# Pairing a minibinder with a leucine-rich repeat edge

An exposed β-strand poses two chemical problems at once. Its backbone offers hydrogen bonds that need precisely aligned partners, while the oily side chains beside it need shelter from water. Our target, a disease resistance R13L4/SHOC-2-like LRR domain-containing protein from the grasses (Poaceae), presents such a strand, flanked by helices.

Target sequence: MATMVNLFSLSIRIKQVTQEILHTHGNLHSLLDLELKSEAADDAVEMLIVCSSRFKSLKIFRLYGPIMGLIFEAGAMPQLEQLSIEIRACQGQSGLAENSDLGIHHLTSLRDLNIWINCGGAQMEEVEMLEAAITNAINLLPNKPKPQFYRENQDNMVTNEAHV

Starting 90-residue minibinder: SKRFRFRDEDGYEANVRATSVDEEKRITKFRVEKPNGKVLDVELEEKTDTVYEADVIMPNGDERLMTLKGDGPMTPVQVFFVVLQLVLPQ

Nothing here is measured: structures and binding effects alike are computational predictions.

At the start, the binder's sixth strand pairs with target F8, S9, S11 and R13, and its helix rests against target V5, L7, L10, H25 and L28. Each round mutates the incumbent, the best binder so far, and is judged against it.

## The pairing strand and its loop

Round 1. Does D10->Q with D71->R hurt binding?

Prediction: No, it helps, and this variant becomes the incumbent. In the loop after the pairing strand, binder D71 touches only target N6. Arginine keeps that backbone pairing, lies against target F8 and hydrogen-bonds to the backbone of target N6 and S30. Its reach is the likely advantage, since binder loop position 10 has no steady contact either way, but neither mutation is tested alone.

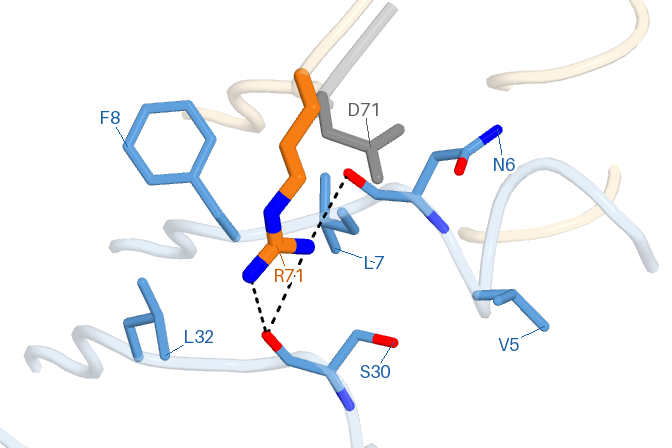
Binder D71->R, with the old side chain gray, the new one orange, and target residues including N6, F8 and S30 blue. Here and below, any dashes link polar atoms that lie close in one sampled model; the text counts only contacts that most of the models share.

Round 2. Is the effect of R64->W with R71->E on affinity positive, negative or null?

Prediction: Essentially null, so the incumbent stays. On the binder strand, R64 touches only target I14, whereas tryptophan also covers I12 and I21. Glutamate holds on to target N6 and F8 but loses the S30 bond. A gain and a loss may be cancelling.

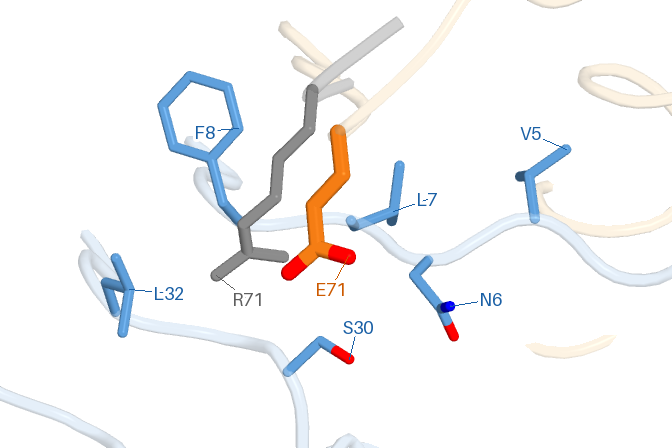
Binder R71->E, shown with target N6, F8 and S30.

Round 3. Will the variant with L65->W and R71->V bind worse?

Prediction: Yes, worse. Binder strand position 65 pairs with and rests against target R13 as either residue. Valine still touches target N6 and F8 but cannot bond to S30. That loss may go uncompensated here, though the bulky tryptophan could also contribute.

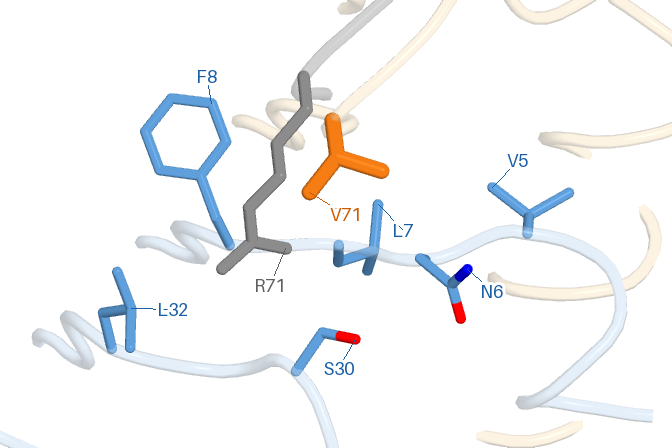
Binder R71->V, shown with target N6, F8 and S30.

Round 4. Would dropping the variant with L68->K and P89->E mean missing a better binder?

Prediction: No, binding declines sharply. In the incumbent, strand residue L68 nestles against target L7 and L10, and loop residue P89 touches target T24. The variant cannot be placed reliably, so its contacts are unknown. Burying a charge between leucines is a plausible cause, but P89->E is not cleared.

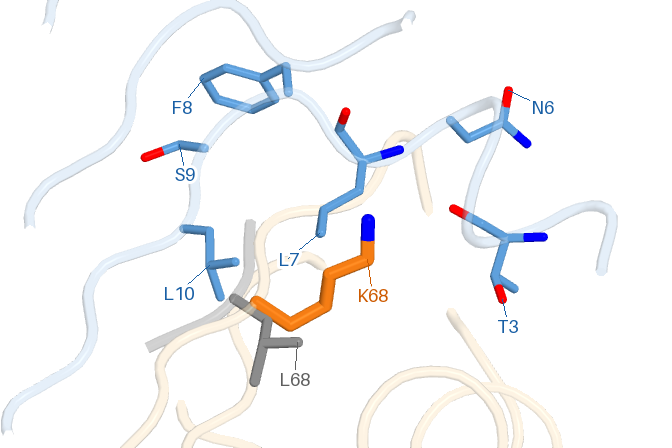
Binder L68->K, overlaid on the incumbent's pose near target L7 and L10.

## The helix alongside the strand

Round 5. Does combining L65->I, R71->Q and V82->S hurt binding?

Prediction: No, it is about neutral, and the incumbent stays. Isoleucine preserves the contacts with target R13, while glutamine loses the bond to target S30. In the binder helix, V82 touches target T3 and M4; serine keeps M4 and bonds to the backbone of V5, perhaps offsetting that loss.

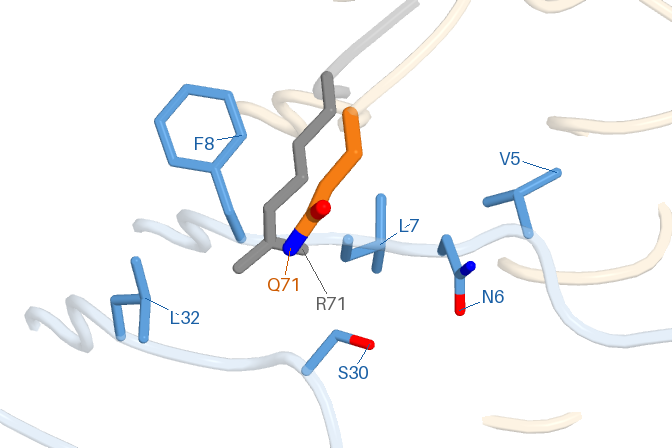
Binder R71->Q, shown with target N6, F8 and S30.

Round 6. Is the effect of M66->V with V82->K positive, negative or null?

Prediction: Strongly negative. Binder strand position 66 still touches target I12, while position 82 trades target T3 and M4 for L7. Lysine's charge may sit poorly beside that leucine, or the shorter valine may cover I12 less well.

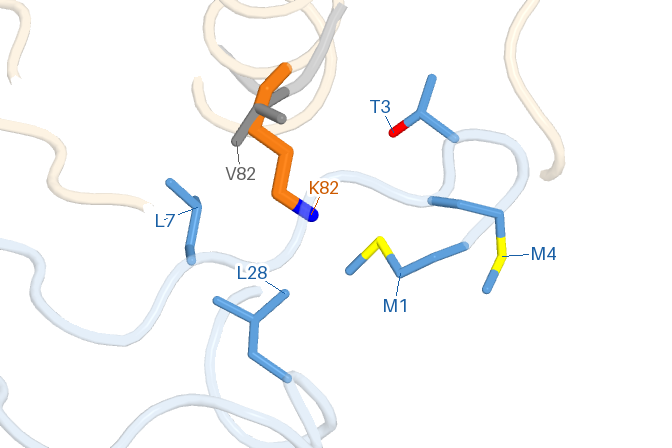
Binder V82->K, shown with target T3, M4 and L7.

Round 7. Will the variant with E9->T, R64->W and R71->K bind worse?

Prediction: No, about equally, so nothing carries forward. Tryptophan again extends from target I14 to I12 and I21, and binder loop position 9 stays out of steady contact. Lysine retains arginine's charge yet loses the bond to target S30, suggesting that this bond depends on arginine's longer, forked tip.

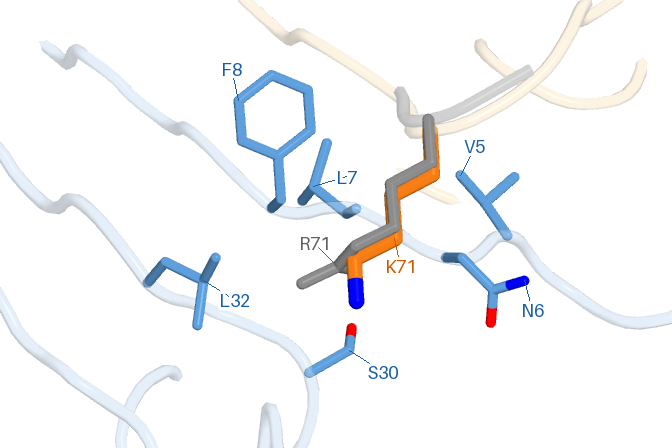
Binder R71->K, shown with target N6, F8 and S30.

Round 8. Would skipping the combination of A18->E, R64->W and V82->M mean missing a better binder?

Prediction: Yes, it binds better and becomes the incumbent. Tryptophan adds target I12 and I21 to the I14 contact, this time with binder R71 intact. Methionine keeps valine's contact with target M4 but not T3, and position 18, on the binder's second strand, has no steady contact. The backbones of binder R71 and G72 also gain bonds to target N6. Covering the isoleucines probably helps, though the mutations share the credit.

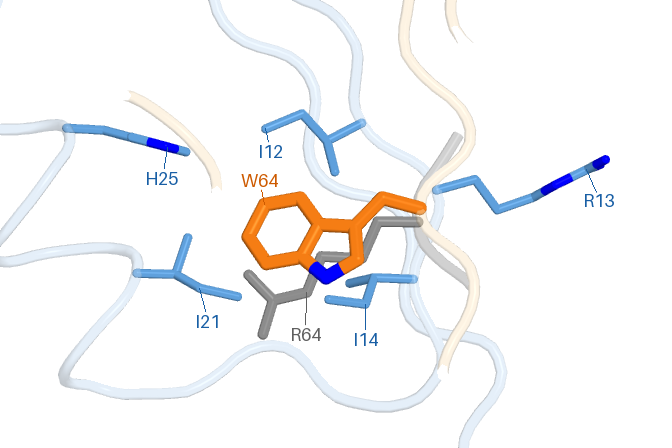
Binder R64->W, shown with target I12, I14 and I21.

Round 9. Do W64->R, R71->D and M82->Y together hurt binding?

Prediction: Yes, binding suffers badly. Arginine gives up target I21, aspartate loses target F8 and the bonds to V5 and S30, and tyrosine leaves target M4 for L7 and a bond to the V5 backbone. Binder Q85 and L86 also lose hold of M4, so strand, loop and helix may all contribute.

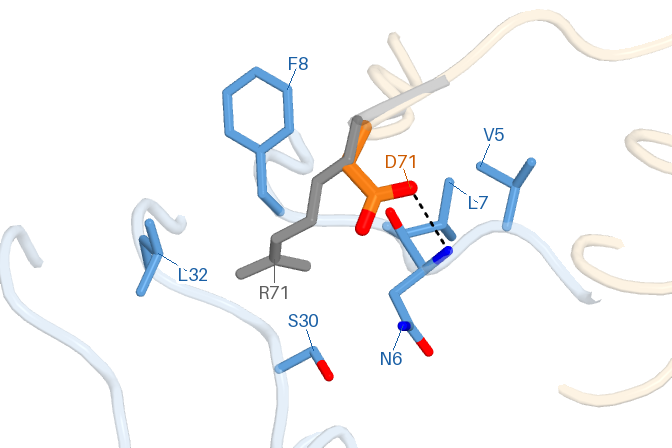
Binder R71->D, shown with target V5, N6, F8 and S30.

Round 10. Is the effect of just R71->D and M82->Y positive, negative or null?

Prediction: Negative. Aspartate again loses target V5, F8 and S30, and the binder helix again loses target M4. The decline is smaller than in round 9, and the variants differ only at binder position 64, which supports tryptophan over arginine there.

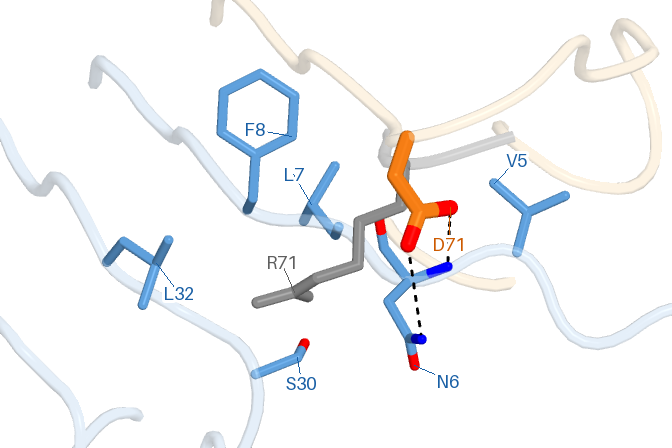
Binder R71->D, with target N6, F8 and S30 among the residues drawn.

## Around the ends of the strand and helix

Round 11. Will the variant with G70->E and V77->F bind worse?

Prediction: No, about equally, and the incumbent stays. G70, at the end of the binder strand, only grazes the target. Glutamate leans on target L7 and bonds to its backbone, but the extra loop bonds to target N6 disappear, possibly an even trade. Binder helix position 77 has no steady contact either way.

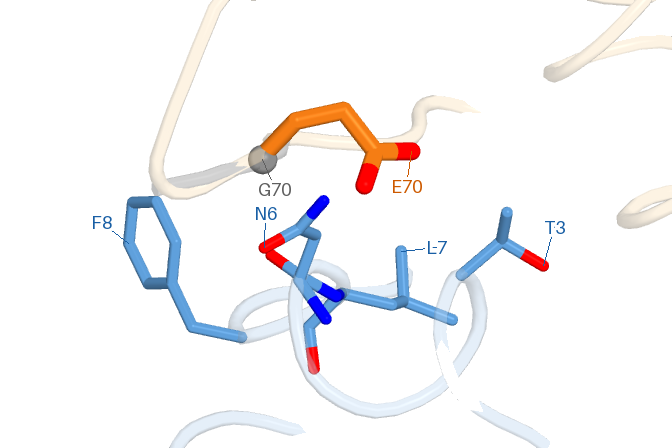
Binder G70->E, shown with target N6, L7 and F8.

Round 12. Would leaving out the variant with E63->D, L68->V and L86->R cost us a better binder?

Prediction: No, binding falls steeply. Binder strand position 63 remains peripheral. Valine only brushes target L7 and L10, where leucine sits snugly. Arginine in the helix keeps target H25 but exchanges M4 and L10 for T24 and L28. Lost hydrophobic packing is a likely cause, echoing round 4, although neither round isolates binder L68.

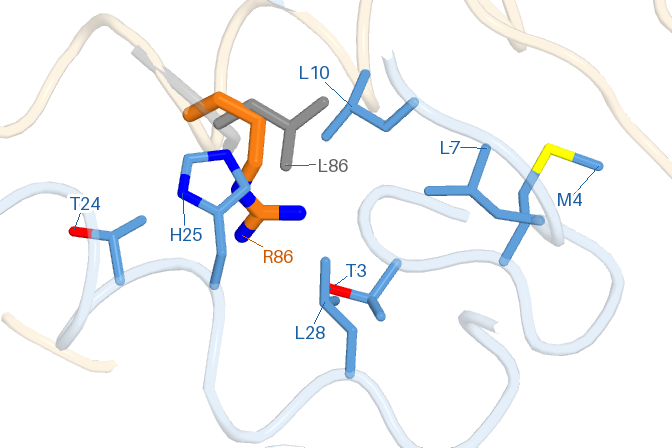
Binder L86->R, shown with target M4, L10, T24, H25 and L28.

Round 13. Does combining D62->L, L65->I and Q78->N hurt binding?

Prediction: No, it is essentially neutral and is not carried forward. On the binder strand, D62 skims target K15, whereas leucine reaches I14. Isoleucine keeps the contacts with target R13, and binder helix position 78 has no steady partner before or after. The contacts do not explain why the added packing brings no gain.

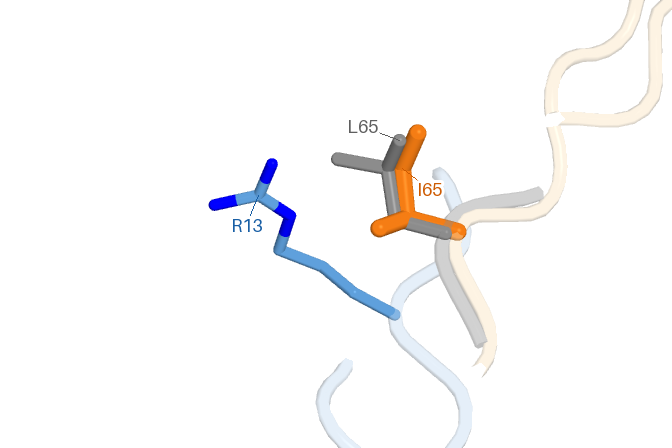
Binder L65->I, shown with target R13.

Round 14. Is the effect of G70->A with V77->R positive, negative or null?

Prediction: Roughly null, leaving the incumbent in place. Alanine settles against target N6, which glycine only grazes, while the extra bonds to N6 from binder R71 and G72 vanish. These changes may balance. Binder position 77 again makes no steady contact.

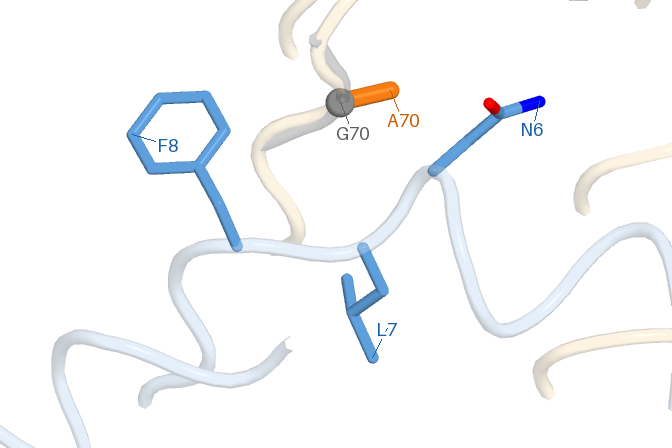
Binder G70->A, shown with target N6, L7 and F8.

Round 15. Will the variant with F81->E and L86->V bind worse?

Prediction: No, about equally, so the incumbent stands. In the binder helix, position 81 has no steady contact as either residue. Valine still touches target H25 but loses the bond to it, along with M4 and L10. New contacts from binder M82 to target L7 and binder Q90 to target T24 may compensate. Losing L86 therefore seems insufficient to explain round 12.

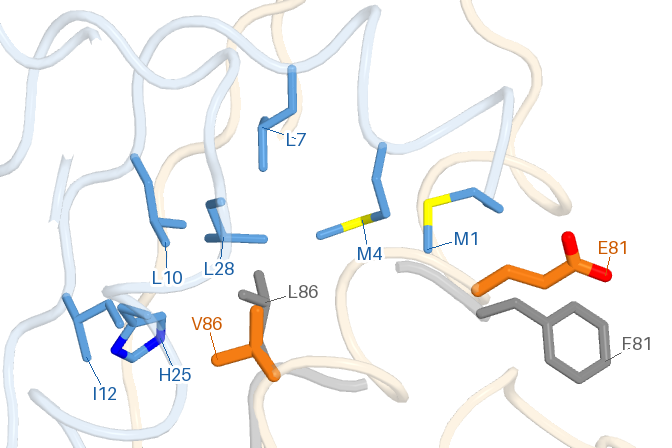
Binder L86->V and F81->E, shown with target M4, L7, L10 and H25.

## What this target wants

The best design comes from round 8. It carries D10->Q, A18->E, R64->W, D71->R and V82->M, has a confidently modelled interface, and is predicted to bind far better than the start.

Final sequence: SKRFRFRDEQGYEANVRETSVDEEKRITKFRVEKPNGKVLDVELEEKTDTVYEADVIMPNGDEWLMTLKGRGPMTPVQVFFMVLQLVLPQ

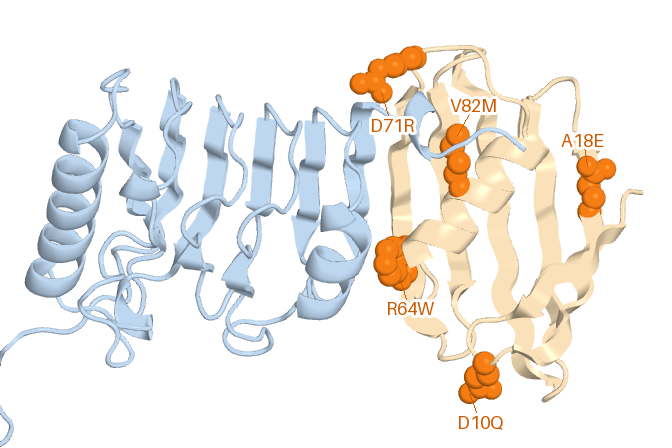
The final complex, with the target pale blue, the binder pale orange and side chains that differ from the start as orange spheres.

The predictions favor a binder strand whose positions 65, 67 and 69 pair with the target's exposed backbone, with hydrophobic side chains alternating between them: tryptophan at 64 over target I12, I14 and I21, methionine at 66 on I12, and leucine at 68 against L7 and L10. In the binder loop they favor arginine at 71, the only residue tried there that bonds to target S30. In the binder helix, M82 and L86 cover target M4, though serine at 82 and valine at 86 appear in neutral variants.

The changes to avoid are inferred from combined mutations: shrinking binder M66 or L68, placing a positive charge at 68, 82 or 86, and pairing D71 with Y82 or V71 with W65. Extra contacts at binder positions 62 and 70 bring no predicted gain, so the priority is to keep the hydrophobic patches covered while preserving arginine's reach from the loop.